The target is the Escherichia coli protein McbG: MDIIEKRITKRHLSESELSGVNYYNCIFERIQLDNFNFRDCEFEKCRFVNCSIKNLKLNFFKLIDCEFKDCLLQGVNAADIMFPCTFSLVNCDLRFVDFISLRLQKSIFLSCRFRDCLFEETDLRKSDFTGSEFNNTEFRHSDLSHCDFSMTEGLDINPEINRILSIKIPQEAGLKILKRMGVVVGG

The starting nanobody, numbered sequentially along its chain, is: QLQLVESGGGLVQAGGSLRLSCTASGSYANMGWFRQGPGKEREFVASIRVGSGRTYYVDSVKGRFTISRDNAKNTLYLQMNSLKSEDTAVYYCAAQVSYRGGWTNHWGKGTRVTVSS

Predicted structure:
């Protein structure tokens, strides 16, 4: 079933599961979902604005050309997202979100707060993390080459297990990289 | 054991056409093509959802490439028309199969396409 160019409200999502629904160019505004299951659902060119999405279950799930703005995302395992997977995050709060084995090249993740998140085996080349904060958040076996981490806080990247060619980082993050490499930085 | 075997690559003049094939063993929910050009990173080209038949394309190939699938032969195709030198790459068939607790991504070994001017 295709839903095209609609504004989706809480009343449209009264059940705990949706199946076989395809959203195109829809707006989800002020939606709160907890323990919700999207089965065989696709979102293309959709915008999620001021939403709170917790403990999301993803089965046969697609995100194409979607934007999340001013959202809270908690308890999401993104390993279940089908390719292609393209989305942006602007001013979002993410906690316990795992990005595993995803191809997220040239992604926009501006002014976000990542807490207790994981990026593992993720292709993030040329992505923009400008203004984002990281707390207890790891990058493992990921390609961060040419990423923009300008004005970020709390960034801590292990250069021995990630590719970091030409990353743009704040000086504090650069000092952490040097420390991990065994360099003693003195005054 | 899921196997993806690509064929149909070769040398072609700019403006020409090629059709890539990928024969699959097993069943899967989503299939697609990725490519890796000389000195470049592997990038998404096109995908097709098994069942619904919905397709998606990267902007640089829209209108020139067509992805399709023959269910009876369990074969994925990529029809590439109006080829350009920047389409030169190793093309990889990819599939996502449902496995307990998530998805498993599978890749073929690739087939080389060279577009000469």
């Amino acid at each position: 079933m295709d839903i095209i160019e609609k504004r989706i409200t809480k009343r449209h999502l009264s059940e705990s599961e949706l199946s076989g629904v395809n959203y195109y160019n829809c707006i989800f505004e002020r939606i709160q979902l907890d323990n919700f299951n999207f089965r065989d659902c696709e979102f293309e060119k959709c915008r999620f604005v001021n939403c709170s999405i917790k403990n999301l279950k993803l089965n046969f799930f697609k995100l194409i050309d979607c934007e999340f703005k001013d959202c809270l995302l908690q308890g999401v395992n993104a390993a279940d997202i089908m390719f292609p997977c393209t989305f942006s995050l602007v001013n979002c709060d993410l906690r316990f979100v795992d990005f595993i084995s995803l191809r997220l090249q040239k992604s926009i993740f501006l002014s976000c707060r990542f807490r207790d998140c994981l990026f593992e085996e993720t292709d993030l080349r040329k992505s923009d993390f400008t203004g984002s904060e990281f707390n207890n958040t790891e990058f493992r076996h990921s390609d961060l080459s040419h990423c923009d981490f300008s004005m970020t806080e709390g960034l801590d990247i292990n250069p021995e297990i990630n590719r970091i060619l030409s990353i743009k980082i704040p000086q504090e993050a650069g000092l952490k990289i040097l420390k991990r490499m065994g360099v003693v930085v003195g005054g | 054991q899921l196997q993806l075997v690509e064929s149909g690559g070769g040398l072609v003049q700019a403006g020409g056409s090629l059709r890539l094939s990928c024969t699959a063993s097993g069943s899967y929910a989503n299939m697609g093509w990725f490519r890796q050009g000389p000195g470049k990173e592997r990038e998404f080209v096109a995908s097709i959802r098994v069942g619904s038949g919905r397709t998606y394309y990267v902007d640089s190939v829209k209108g020139r490439f067509t992805i399709s699938r023959d269910n009876a032969k369990n074969t994925l195709y990529l029809q590439m028309n109006s080829l350009k030198s920047e389409d030169t790459a190793v093309y990889y068939c990819a599939a996502q199969v449902s496995y307990r607790g998530g998805w498993t991504n599978h890749w073929g070994k690739g087939t080389r396409v060279t577009v000469s001017s």

All structures and binding effects described here are computed, and none has been checked by experiment.

The first step combines Y56Q, Q96W and G102E. The binder's Tyr56 hydrogen-bonds to target Glu42 and rests against Glu44, Lys62, Ile64 and Pro84. Binder Gln96 lies against target Met82 and Phe83 and hydrogen-bonds to the Phe83 backbone, while binder Gly102 grazes target Asp80. The variant underperforms the start in silico, so the start remains the incumbent. The model cannot place the variant reliably. Losing the contacts of Tyr56 or Gln96 is a plausible cause, but the edits cannot be separated.

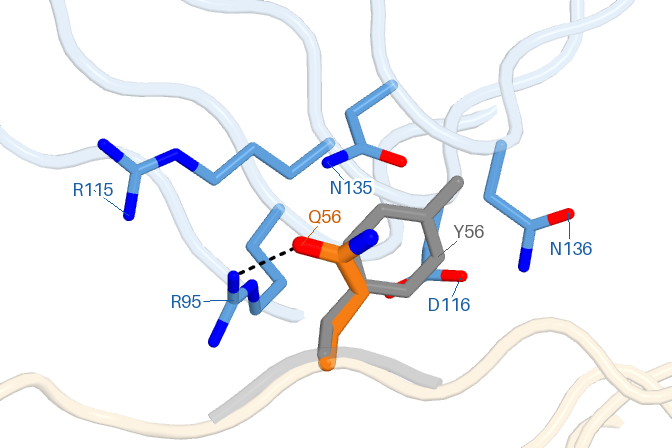
Y56Q, with the old binder laid onto the new pose, shows the old side chain in gray, the new one in orange, and target Arg95, Arg115, Asp116, Asn135 and Asn136 in blue. In every panel, a dashed line is a polar contact in that particular model; the description keeps to bonds found in a majority of the models.

Next come S47F, Y56N and W103F. Binder Ser47 sits against target Phe83, and binder Tyr56 has the contacts just described. Trp103, in the binder's CDR3 loop, covers target Phe60, Asp80 and Met82 and hydrogen-bonds to the Asp80 backbone. The result is a predicted loss, again without a dependable binding geometry. Crowding near Phe83 or removal of the tyrosine ring could contribute, though no single edit can be blamed.

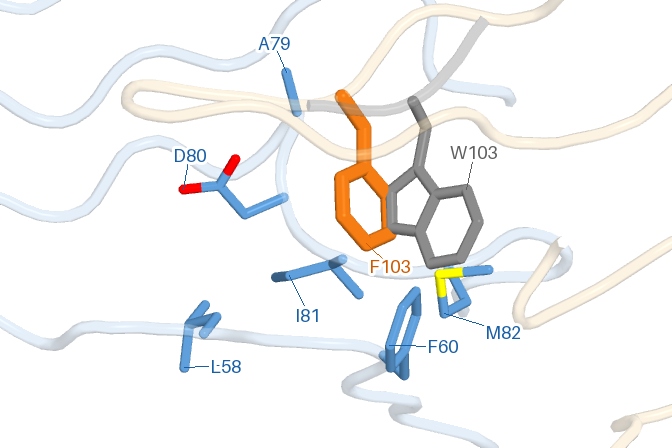
W103F is shown with target Leu58, Phe60 and Ala79 through Met82.

W103I alone replaces the same tryptophan, which spans target Phe60, Asp80 and Met82. This variant is expected to be a stronger binder and becomes the incumbent. Isoleucine keeps the contacts with Asp80 and Met82 but gives up Phe60 and the backbone hydrogen bond, and binder Arg49 also leaves Met82. A compact aliphatic side chain may fit this surface more easily, but the contacts alone do not explain the gain.

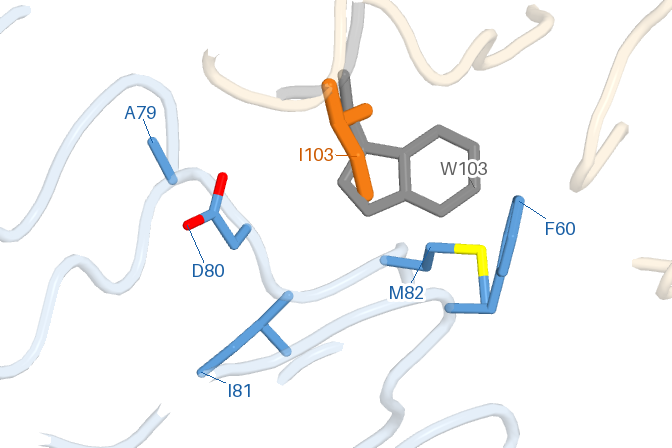
W103I is shown with target Phe60 and Ala79 through Met82.

The following step makes M31A, G51S and G102R. In the binder, Met31 only brushes target Phe83, Gly51 has no consistent partner, and Gly102 skims target Asp80. The combination comes out ahead in the prediction, and all three edits are carried forward. Ser51 now hydrogen-bonds to target Asp40, while Ala31 and Arg102 remain marginal. Binder Tyr56 shifts its hydrogen bond from target Glu42 to Asp65 and loses Lys62. The serine hydroxyl may help, as may a positive charge near Asp80, but neither is tested alone.

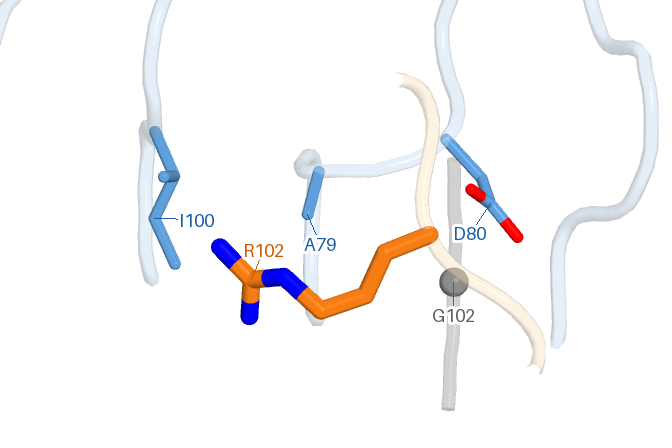
G102R appears beside target Ala79, Asp80 and Ile100.

N30W, R54S and Q96M are then applied together. Asn30, in the binder's CDR1, hydrogen-bonds to target Lys62 and the Phe83 backbone and leans on Met82. Binder Arg54 forms a salt bridge with target Asp2 and touches Asn22, and binder Gln96 still engages target Met82 and Phe83. A large predicted loss follows, and the model finds no trustworthy placement. Neither tryptophan nor methionine reproduces an amide's hydrogen bonding, so the hold on the Phe83 backbone may be lost, though removing the arginine could also matter.

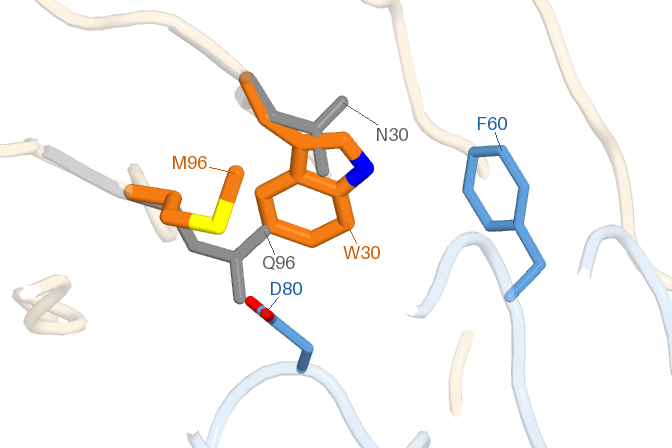
N30W and Q96M are shown with target Phe60 and Asp80, with the old binder laid onto the new pose.

S98V edits a binder serine that rests on target Phe60. Predicted binding is essentially unchanged, and the incumbent keeps Ser98. Valine meets the same ring, while binder Ala29 loses it and binder Arg54 gains a salt bridge to target Glu42. Extra hydrophobicity here seems to bring no net benefit.

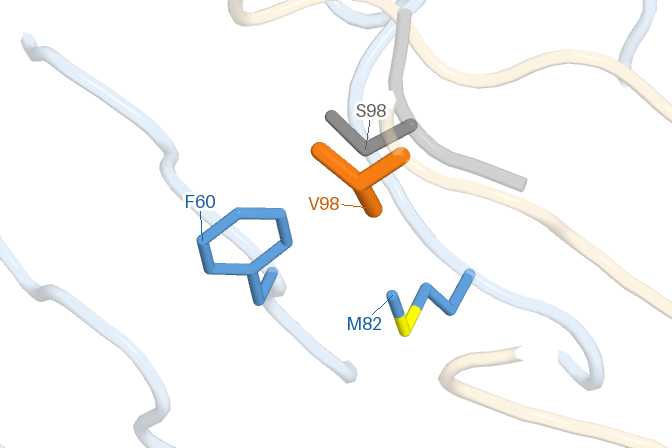
S98V is drawn with target Phe60 and Met82.

Another step joins N30M, R49H and N105A. Binder Asn30 links target Lys62 to the Phe83 backbone. Binder Arg49 forms salt bridges with target Asp40 and Glu42 and hydrogen-bonds to the Phe60 backbone, and binder Asn105 lightly touches target Phe83 and Ser101. These edits are predicted to destabilize the complex severely, and the geometry is too uncertain to read. Methionine cannot replace the asparagine's polar bonds, and histidine is shorter than arginine and mostly neutral, so either edit could contribute.

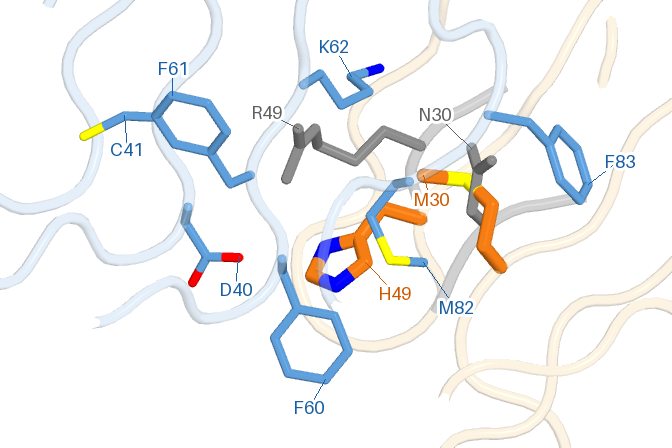
R49H and N30M are shown among target Asp40, Phe60, Lys62, Met82 and Phe83.

N105H changes only the binder asparagine at the fringe of target Phe83 and Ser101. It comes out behind in the prediction. Histidine retains just a faint contact with Ser101. Elsewhere, binder Glu41 moves its salt bridge from target Arg125 to Lys126, and binder Tyr56 leaves target Pro84 and trades Asp65 for Glu42. The larger ring may disturb how the binder sits, but its own contacts offer little explanation.

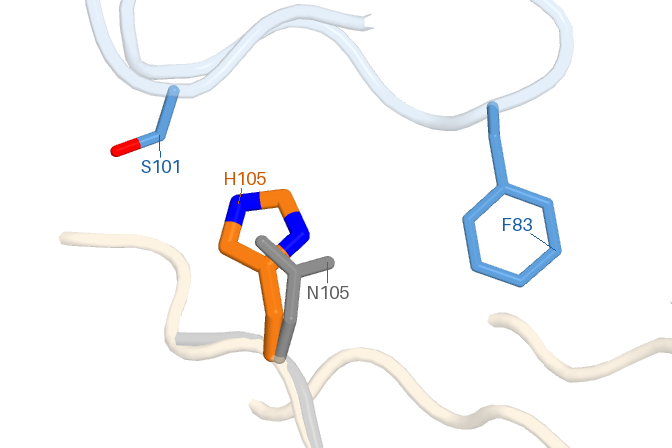
N105H appears with target Phe83 and Ser101.

S98W returns to the binder serine beside target Phe60. The variant ties with the incumbent in silico and is not kept. Tryptophan reaches target Leu58 and Asn59 as well as Phe60, while binder Phe34 loses target Arg103 amid other small shifts. Covering more surface at this spot apparently does little for the complex overall.

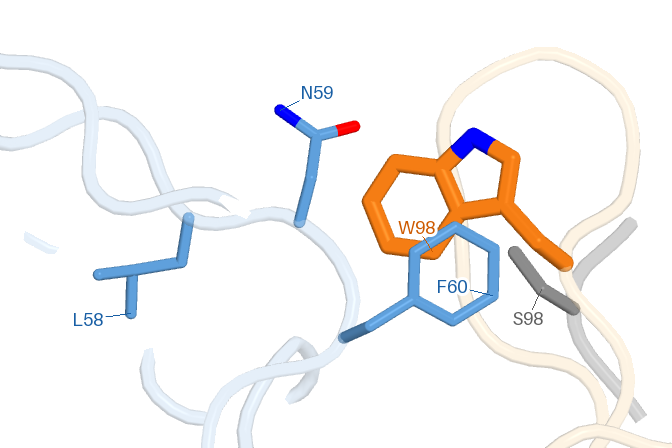
S98W is shown with target Leu58, Asn59 and Phe60.

The next combination is A31M, R49L and N105T. Binder Ala31 and Asn105 hardly reach the target, whereas binder Arg49 pairs with target Asp40 and Glu42 and bonds to the Phe60 backbone. The prediction is about level, so the incumbent stays. Leu49 lies against target Met82, and Met31 and Thr105 only graze target Phe83. Binder Arg54 and Tyr56 take up contacts with target Glu42, which may compensate for the missing arginine. Its salt bridges appear dispensable, at least in this combination.

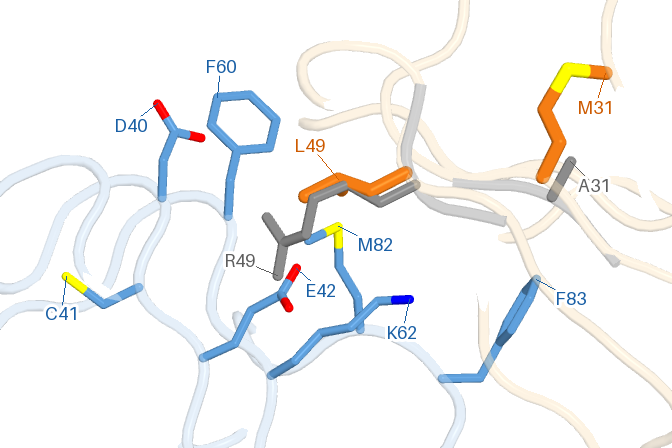
R49L and A31M are drawn with target Asp40, Glu42, Phe60, Lys62, Met82 and Phe83.

R49T by itself replaces that arginine, the partner of target Asp40, Glu42 and the Phe60 backbone. The edit is predicted to stabilize the complex and joins the incumbent. Threonine hydrogen-bonds to target Glu42 and Lys62. Because a hydroxyl can both donate and accept hydrogen bonds, it probably suits this mixed-charge patch better than a long cation held near a lysine.

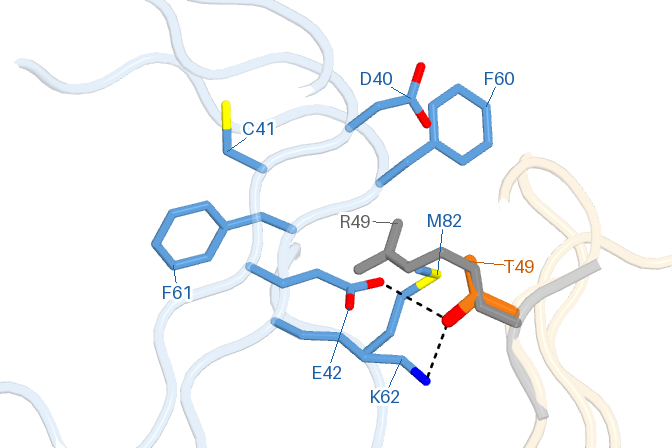
R49T is shown among target Asp40, Glu42, Phe60, Lys62 and Met82.

A29M, S51K and Y56T follow. Binder Ala29 touches target Phe60, and binder Ser51 hydrogen-bonds to target Asp40. In this incumbent, Tyr56 again hydrogen-bonds to target Glu42 and lies across Glu42, Glu44, Ile64 and Pro84. There is no clear predicted gain or loss, and the edits are dropped. Met29 reaches target Phe60 and Met82, Lys51 forms a salt bridge with target Asp40, and Thr56 keeps only target Ile64 and Pro84. The added contacts may offset those lost with the ring.

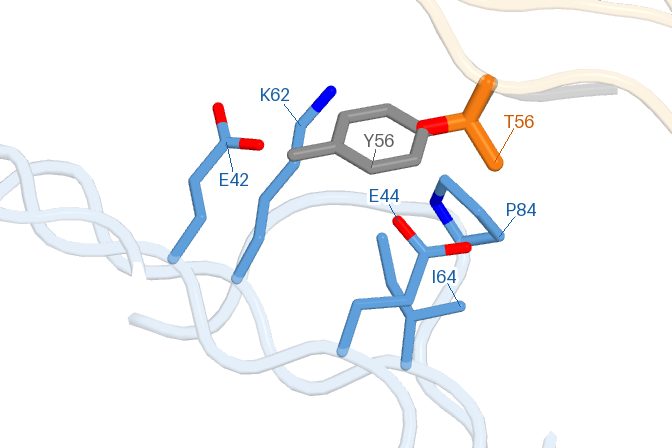
Y56T appears with target Glu42, Glu44, Lys62, Ile64 and Pro84.

S98E puts an acid in place of the binder serine on target Phe60. Expected binding stays about the same, and serine is retained. Glutamate also rests on Phe60, and the backbone of binder Gly101 gains a hydrogen bond to target Asn59, while binder Tyr56 loses target Glu44. Tolerance of valine, tryptophan and glutamate suggests that position 98 is partly open to solvent.

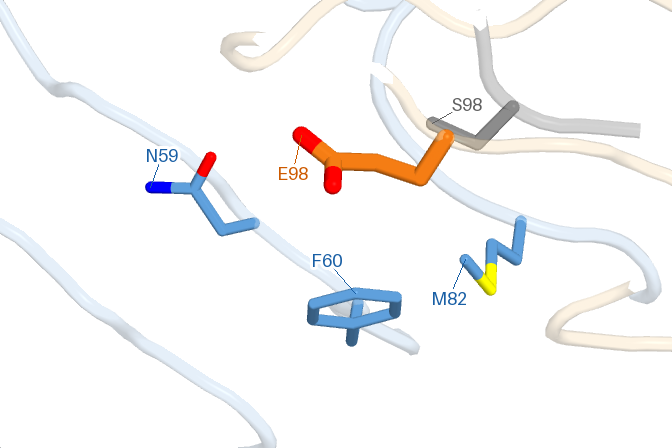
S98E is drawn with target Asn59, Phe60 and Met82.

N105T is now made alone, at the binder asparagine that skirts target Phe83 and Ser101. It performs on a par with the incumbent in silico and is not adopted. Threonine just brushes Phe83. Binder Trp107 gains contact with target Arg103, but binder Arg42 brings a like charge close to that arginine, and binder Ser51 loses its bond to target Asp40. These shifts may cancel out.

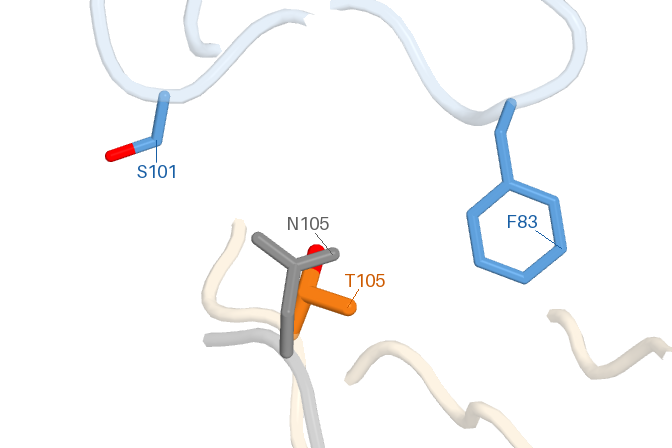
N105T is shown beside target Phe83 and Ser101.

A further step combines N30Q, R54K and S98E. Binder Asn30 bonds to target Lys62 and the Phe83 backbone, binder Arg54 meets target Asp2 and Asn22, and binder Ser98 touches target Phe60. The variant is expected to be a much weaker binder. Gln30 rests on target Phe83 without the asparagine's hydrogen bonds, Lys54 turns to target Glu42 and Glu44, and Glu98 stays on Phe60. Binder Thr49 and Ser51 also lose their bonds to target Lys62 and Asp40, respectively. Since S98E alone is neutral, suspicion falls on the other edits, and glutamine may simply be too long for its site.

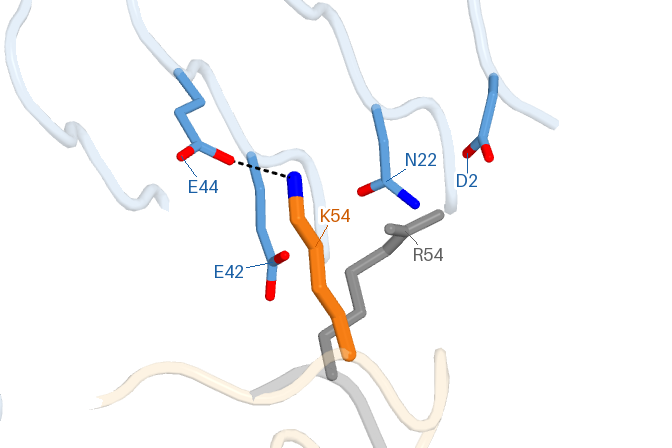
R54K appears with target Asp2, Asn22, Glu42 and Glu44.

N30I changes only the binder asparagine that touches target Met82 and bonds to Lys62 and the Phe83 backbone. It comes out far behind in the prediction. Isoleucine contacts Lys62 and Phe83, but its side chain cannot hydrogen-bond to either. The binder shifts on the target, and its Glu41, Arg42 and Ser51 lose their contacts with target Arg125, Arg103 and Asp40. This isolated edit suggests that the polar bonds of Asn30 help position the whole interface.

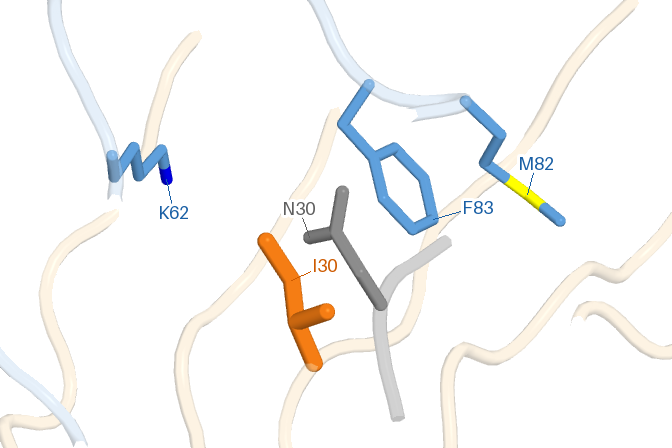
N30I is shown with target Lys62, Met82 and Phe83.

The best design overall is the incumbent established by R49T, which also carries W103I, M31A, G51S and G102R. It far outperforms the start in silico, and its interface is modeled with moderate confidence. Its sequence is: QLQLVESGGGLVQAGGSLRLSCTASGSYANAGWFRQGPGKEREFVASITVSSGRTYYVDSVKGRFTISRDNAKNTLYLQMNSLKSEDTAVYYCAAQVSYRGRITNHWGKGTRVTVSS

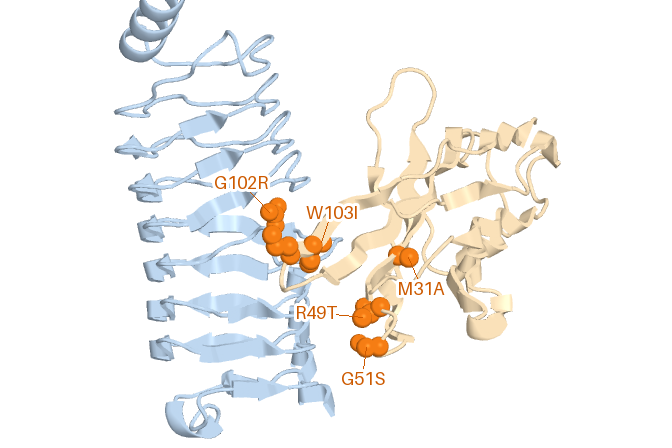
The whole final complex shows the target in pale blue and the binder in pale orange, with side chains that differ from the start as orange spheres.

The predictions favor a binder that surrounds target Met82, Phe83 and Pro84 while satisfying the nearby polar groups. Binder Phe34, Phe44, Ser47 and Ala94 enclose Phe83, and the amides of binder Asn30 and Gln96 bond to its backbone. Asn30 has the strongest case for preservation, since every variant replacing it suffers a large predicted loss. Gln96 and a small residue at 47 also look worth keeping, though they are edited only in combinations.

Around this core, the models prefer threonine's small hydroxyl at binder position 49, between target Glu42 and Lys62, and isoleucine over tryptophan at binder position 103, against target Asp80 and Met82. Binder Ser51, facing target Asp40, is favored as part of a set with binder Ala31 and Arg102. Binder Tyr56 and Arg54 are reasonable defaults for the acidic surface at target Glu42 and Asp2, although threonine at 56 is tolerated alongside other edits. Binder position 98 accepts varied side chains without benefit, and 105 accepts asparagine or threonine. The predictions argue against histidine at 105, against longer or nonpolar residues at 30, and against assuming that more bulk or more salt bridges will strengthen binding.